The starting design is an 84-residue minibinder against a DUF7736 domain-containing protein from Alphaproteobacteria. All structures and binding effects described here are predicted, and none has been measured.

Target sequence: MDRLTTEQAAIIGAFTGIACGPFSDIHKLAEQRLGRPIWTHEFAIEGVIVQLREAVREDFLAICATPAPEGDGA

Starting binder sequence: MSKKKKKKKIKKSYKKAFKEQGLEFDEDDFDLSESDLEGLSSKDVDKLAKGFGKGLAEAAKEKKMSTGETDKQFKRILKAYKKN

In silico complex, binder last:
Amino acid sequence: MDRLTTEQAAIIGAFTGIACGPFSDIHKLAEQRLGRPIWTHEFAIEGVIVQLREAVREDFLAICATPAPEGDGA
Amino acid sequence: MSKKKKKKKIKKSYKKAFKEQGLEFDEDDFDLSESDLEGLSSKDVDKLAKGFGKGLAEAAKEKKMSTGETDKQFKRILKAYKKN
């Protein structure tokens, strides 16, 4: 069955600002991609938001470019 | 907000986001069902309309995705959002 992996959901949350999974996954991804510890309140700071969006942009675009599998209905 | 209004709001926001990217938006290929909107609050609709719409429009521009392809990806993301 097609579903987003934990990492894909975190990438979407990091890029769009809209969580599709636990915030802790987004937080861990952000620290990995920005290469430093990130405080929770920094996610409200525009400079950090922009850095994070750019850090995951290509990953987000790749998720969107992947065709959705043809799931079966009932 | 009724499901009909929710659908219209999301579609309108997607169309705006596509236009901002210089893309044509084919309304016939953007097909949200009533079940897709099930369980969404007005606040959820605002997030979906603005956040995911902009992101998918950017992806459509960069990866040359059709409206129908973005519709499929939106529904995929929506399922994850609803489970969150």

The binder rests on the target through helices 2 and 3. On helix 2, F52 lies against target I12, T16, I18 and C20, while E58 and E62 form salt bridges with target R57. On helix 3, Q73 meets target C64, R76 lies along target D2 and L4, and I77 touches target I12. The binder's terminal N84 hydrogen-bonds to the backbone of target A19 and G21. Each design is made from the best one so far, called the template.

## Design 1: I77M

The I77M variant is predicted to bind the target more strongly than the starting design. Isoleucine at this helix 3 position touches only target I12, whereas methionine also reaches target F60. The longer, unbranched side chain probably fills this hydrophobic space better. Binder L48 also gains contact with target I18, and I77M enters the template.

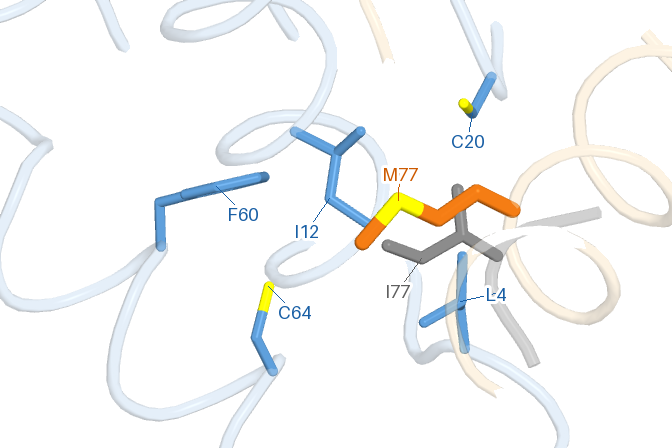
I77M near target I12, F60 and C64, with the old side chain in gray, the new one in orange and target residues in blue. Only one of the repeated predictions is pictured each time, with dashes for its possible hydrogen bonds; the text goes by what most predictions agree on, which may be fewer bonds.

## Design 2: F52L and N84F

Variant F52L/N84F is predicted to be affinity-lowering. On helix 2, leucine keeps target T16 and I18 but falls short of C20. At the binder's terminus, phenylalanine spreads over target A19 to P22, but the asparagine's hydrogen bonds to the target backbone disappear. Either loss could be responsible, and neither edit is kept.

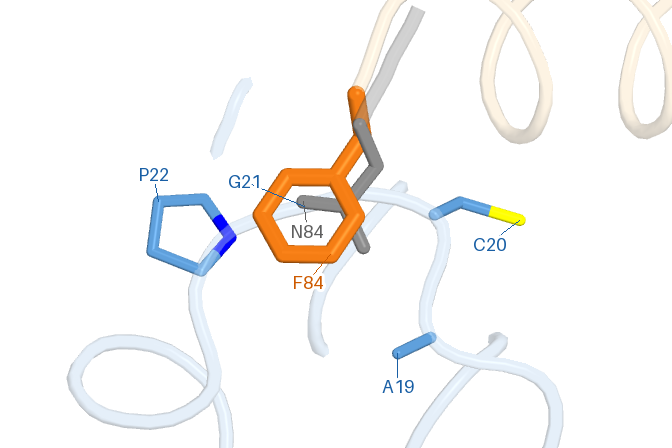
N84F beside target A19, C20, G21 and P22.

## Design 3: L56Y and Q73E

Together, L56Y and Q73E are expected to weaken the interaction greatly. In the template, L56 on helix 2 and Q73 on helix 3 both touch target C64. The variant cannot be placed reliably on the target, so its contacts offer no explanation. The template is unchanged.

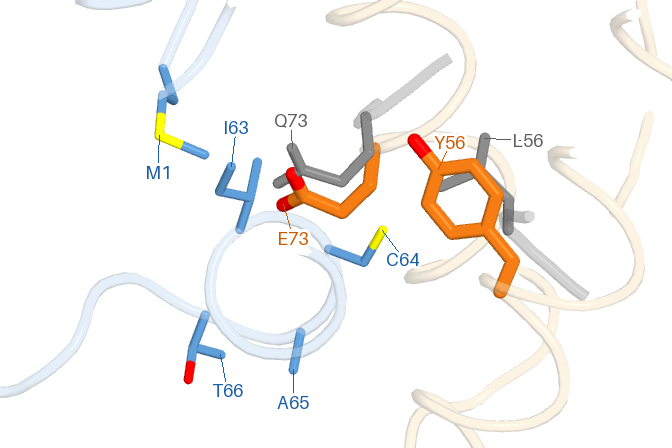
L56Y and Q73E with target I63, C64, A65 and T66.

## Design 4: K72R

With K72R, modelled binding is stronger than that of the template. The lysine on helix 3 has no stable partner. Arginine forms a salt bridge with target D2, hydrogen-bonds to the backbone of target T66 and rests against target A68; binder R76 also gains a salt bridge to target D2. Since the charge is unchanged, the benefit likely comes from the broad guanidinium group, which can engage several acceptors at once. K72R is carried forward.

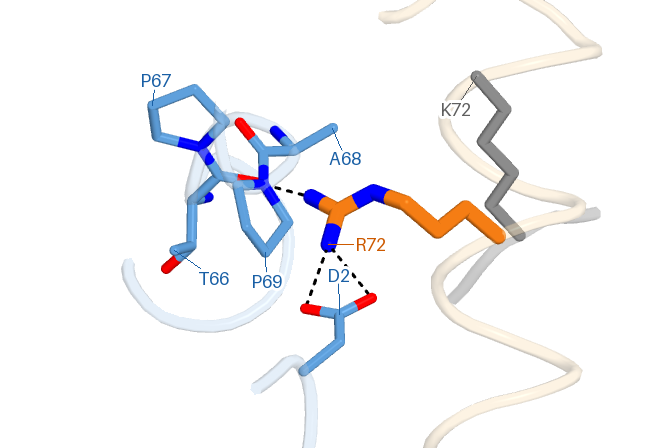
K72R with target D2, T66, P67 and A68.

## Design 5: A80E

Variant A80E is computed to be strongly affinity-lowering. The alanine on helix 3 only grazes target L4 and C20. Glutamate presses against both, and binder N84 trades its hydrogen bonds to target A19 and G21 for bonding to the C20 backbone. A larger, charged group probably fits poorly in this tight, nonpolar space. The edit is dropped.

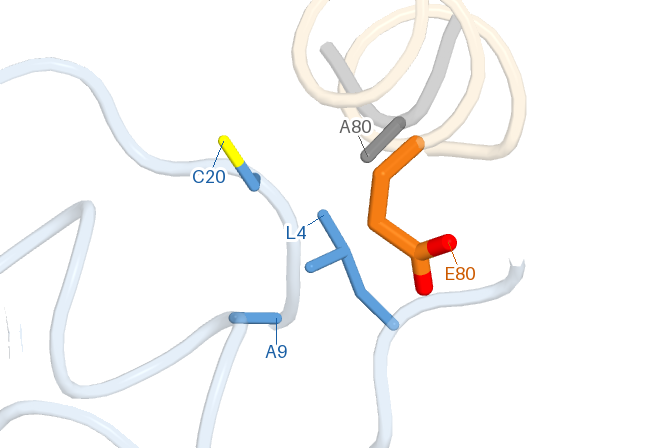
A80E among target L4, A9 and C20.

## Design 6: F52M and R72Q

The predicted effect of F52M with R72Q is a much weaker interaction. Methionine retains target I18 but loses T16 and C20, and glutamine holds none of the arginine's contacts with target D2, T66 and A68. Hydrophobic packing and polar bonding are lost together, so their costs cannot be separated. The template keeps F52 and R72.

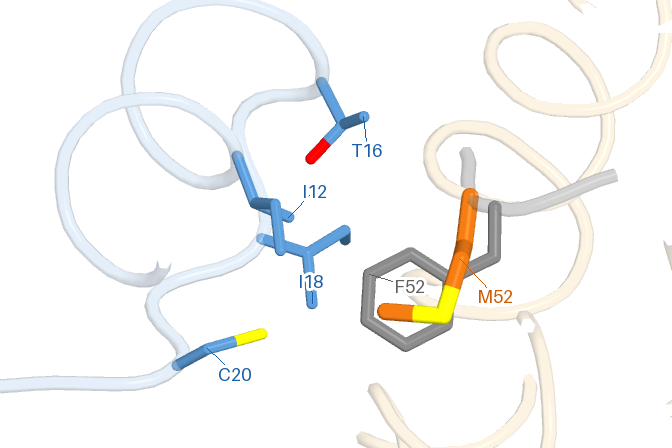
F52M facing target I12, T16, I18 and C20.

## Design 7: E62V and Y81F

The E62V/Y81F variant is predicted to bind about as strongly as the template. Valine on helix 2 still touches target L61, and phenylalanine on helix 3 still touches target I18. This suggests that the glutamate's charge and the tyrosine's hydroxyl add little, although neither edit is tested alone. Neither is adopted.

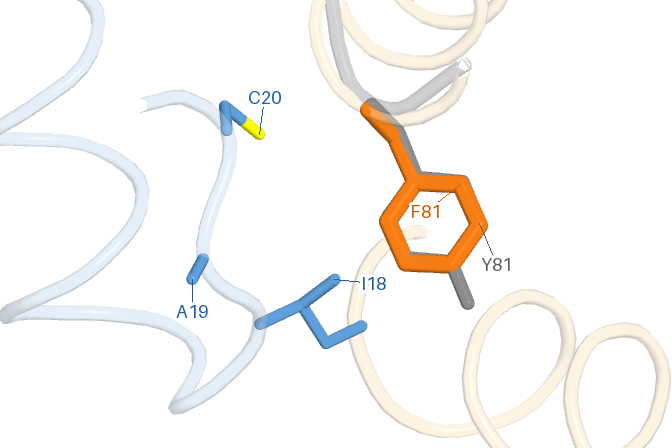
Y81F next to target I18, A19 and C20.

## Design 8: Y14F and G55A

Variant Y14F/G55A is modelled as affinity-enhancing. Position 14, on binder helix 1, makes no lasting target contact with either side chain. On helix 2, G55 scarcely reaches target F15 and F60, whereas the alanine methyl group sits against both rings. This packing, perhaps aided by alanine's greater helix propensity, is a plausible explanation, but the pair does not isolate it. Both edits join the template.

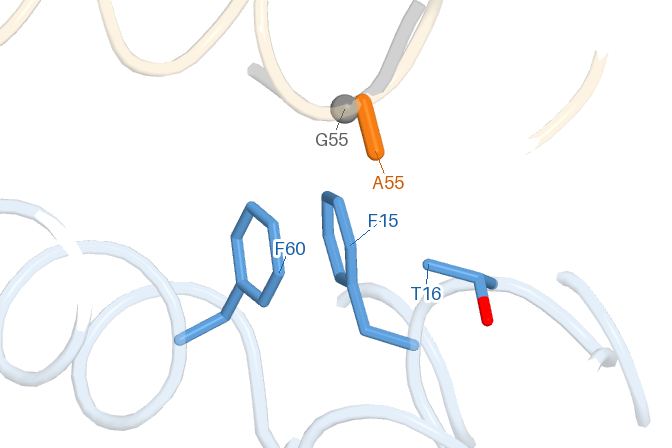
G55A with target F15, T16 and F60.

## Design 9: R76Q

R76Q is expected to weaken the interaction with the target. In the template, this helix 3 arginine forms a salt bridge with target D2 and hydrogen-bonds to the D2 backbone and to target Q8. Glutamine still lies against target D2 and L4 but makes none of these bonds, and binder R72 loses its own salt bridge to D2. The site appears to need a long, positively charged donor, and R76 stays.

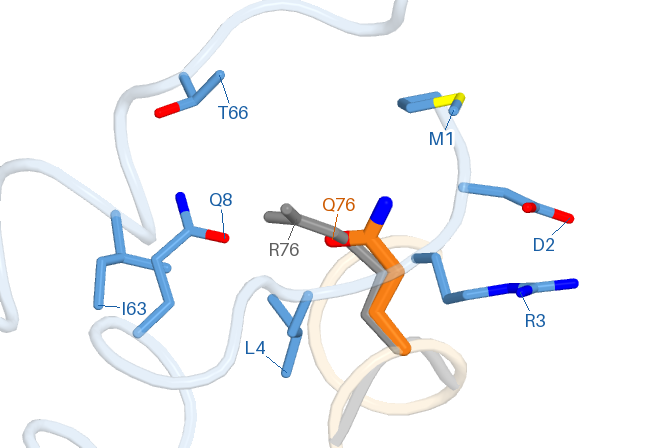
R76Q near target D2, L4 and Q8.

## Design 10: A80V

For A80V, computed binding is far weaker than that of the template. Valine adds target L4 to the alanine's contact with C20, while binder N84 loses its hydrogen bond to target G21. Because nonpolar valine fares poorly just as glutamate does, limited room is the likeliest shared cause. The template retains alanine.

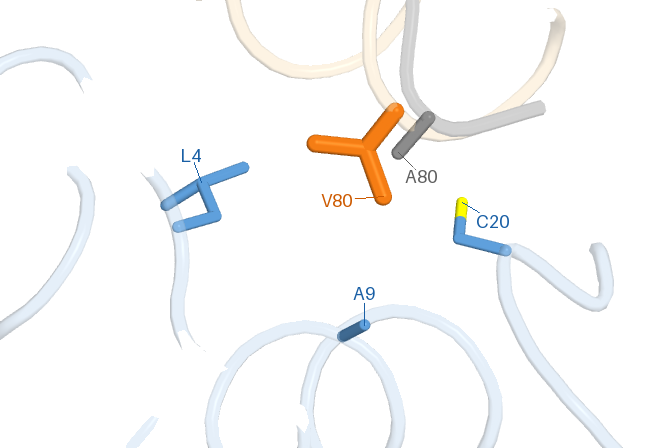
A80V among target L4, A9 and C20.

## Design 11: F52W and Q73R

Variant F52W/Q73R is predicted to be sharply affinity-lowering. Tryptophan, despite its size, loses target C20. Arginine at position 73 bonds to the backbone of target I63 and A65 in place of C64, and neighbouring binder R72 loses its bonds to target D2, T66 and P67. A poorly fitting ring or a displaced R72 could each contribute. Both edits are discarded.

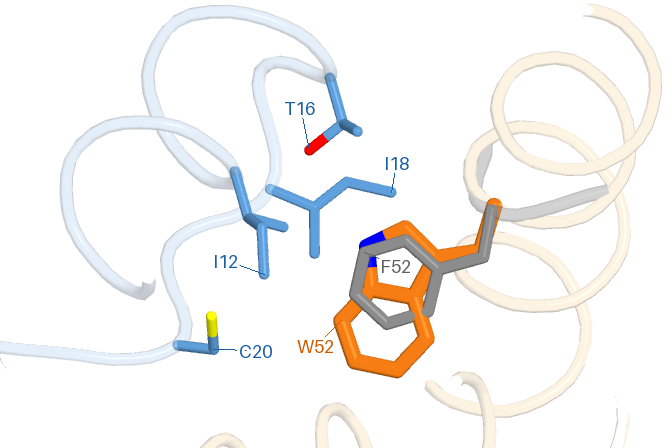
F52W facing target I12, T16, I18 and C20.

## Design 12: E58Y

E58Y leaves the predicted strength of the interaction about the same. The glutamate on helix 2 forms a salt bridge with target R57. Tyrosine instead hydrogen-bonds to that arginine and lies against target F15, R57 and L61. The new contacts seem to compensate for the lost charge pair without improving on it, and the template keeps E58.

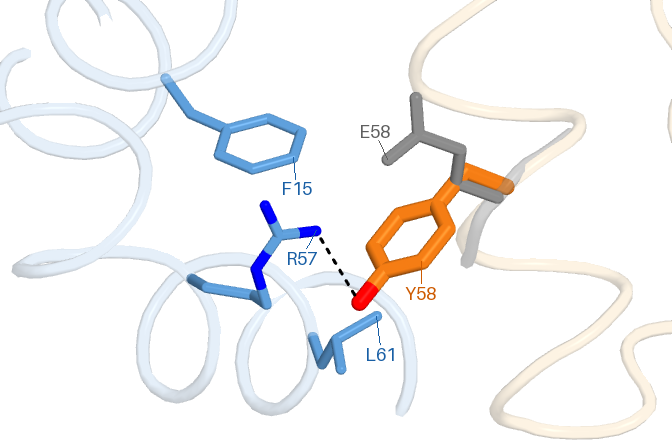
E58Y with target F15, R57 and L61.

## Design 13: F52L and R76E

The F52L/R76E variant is modelled to bind much less strongly than the template. Leucine again misses target C20. Glutamate at position 76 gives up target D2, L4 and Q8 and touches only R3, while binder R72 loses its salt bridge. Repulsion from target D2 would agree with the R76Q result, though F52L may share the cost. Neither edit is kept.

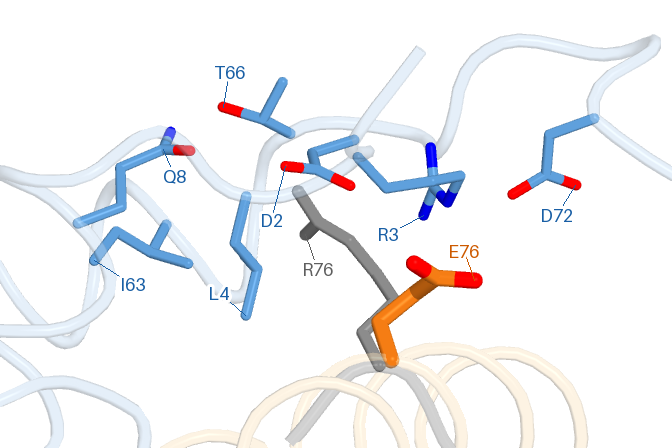
R76E near target D2, R3, L4 and Q8.

## Design 14: N84T

Variant N84T is computed to be roughly affinity-preserving. The terminal asparagine hydrogen-bonds to the backbone of target A19 and G21, and threonine bonds to that of C20 and G21. Either small polar residue apparently suits this target loop. The template remains as it is.

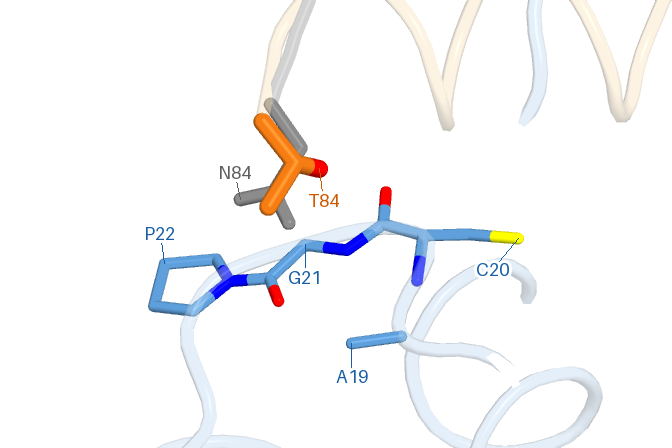
N84T beside target A19, C20, G21 and P22.

## Design 15: M77L

M77L is predicted to weaken the interaction severely. Leucine touches target I12 and F60 just as methionine does, so these contacts do not explain the result. Elsewhere, binder F52 loses target C20, binder M65 loses target C64, and binder R72 switches its salt bridge from target D2 to E70. Branched side chains, whether leucine or the original isoleucine, may seat helix 3 less well than flexible methionine, which is retained.

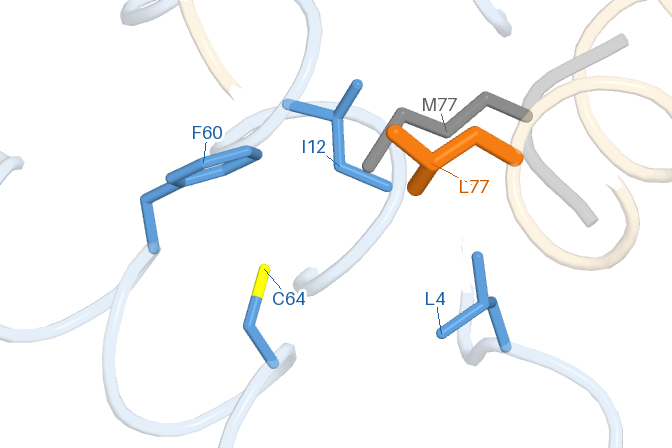
M77L with target L4, I12, F60 and C64.

## Design 16: A59G

With A59G, expected binding is about as strong as that of the template. The alanine on helix 2 rests on target C64, whereas glycine only brushes target L61 and C64. Binder Q73 gains a hydrogen bond to the backbone of target I63. The methyl group may contribute little, or the new bond may offset its loss. The edit is not carried forward.

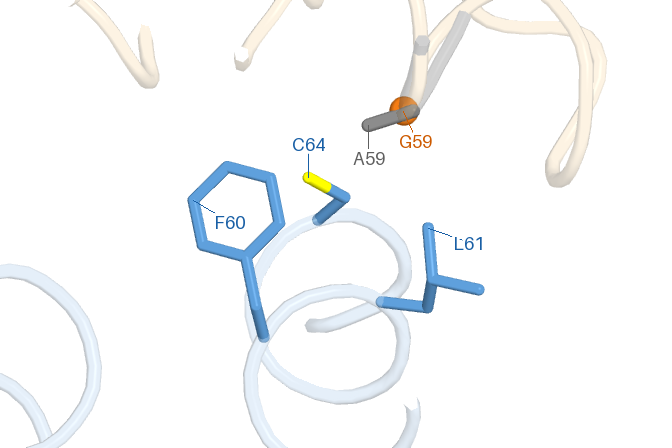
A59G near target F60, L61 and C64.

## Design 17: L48Y

Variant L48Y is modelled as strongly affinity-lowering. Both side chains at this helix 2 position touch target I18. Binder Q73 and Y81 gain hydrogen bonds to the target backbone, but binder F52 and A80 both lose target C20, and binder R72 loses its bond to target P67. The bulkier ring may shift the binder away from its better fit. The template keeps L48.

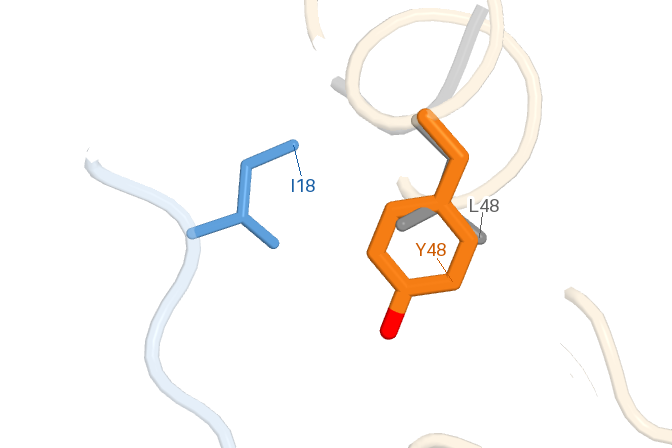
L48Y beside target I18.

## The final design

The best design is design 8, which carries Y14F, G55A, K72R and I77M. It is predicted to bind far more strongly than the starting design, and its interface is modelled with confidence.

Final binder sequence: MSKKKKKKKIKKSFKKAFKEQGLEFDEDDFDLSESDLEGLSSKDVDKLAKGFGKALAEAAKEKKMSTGETDRQFKRMLKAYKKN

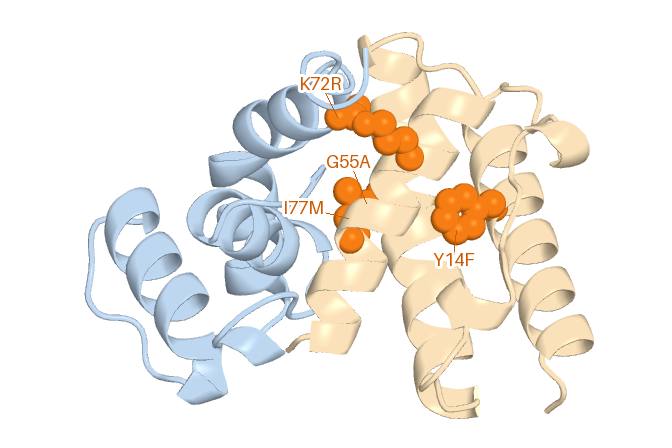
The whole final complex, with the target in pale blue, the binder in pale orange and the side chains that differ from the start as orange spheres.

The predictions favor a closely fitted hydrophobic centre on binder helices 2 and 3. It has flexible methionine at position 77 against target I12 and F60, leucine at 48 against target I18, and a small alanine at 80 against target C20. Alanine at 55 against target F15 and F60, and phenylalanine at 52 across target T16, I18 and C20, also appear favored, though both are tested only in paired edits. Beside this centre, arginines at binder positions 72 and 76 are preferred for engaging target D2 and nearby backbone groups.

Binder positions 58, 59, 62, 81 and 84 tolerate the replacements tried, with no clear predicted gain. The changes to avoid, according to the predictions, are added bulk at 48 or 80, branching at 77, loss of the positive charge at 76, and probably any replacement at 52 that gives up target C20.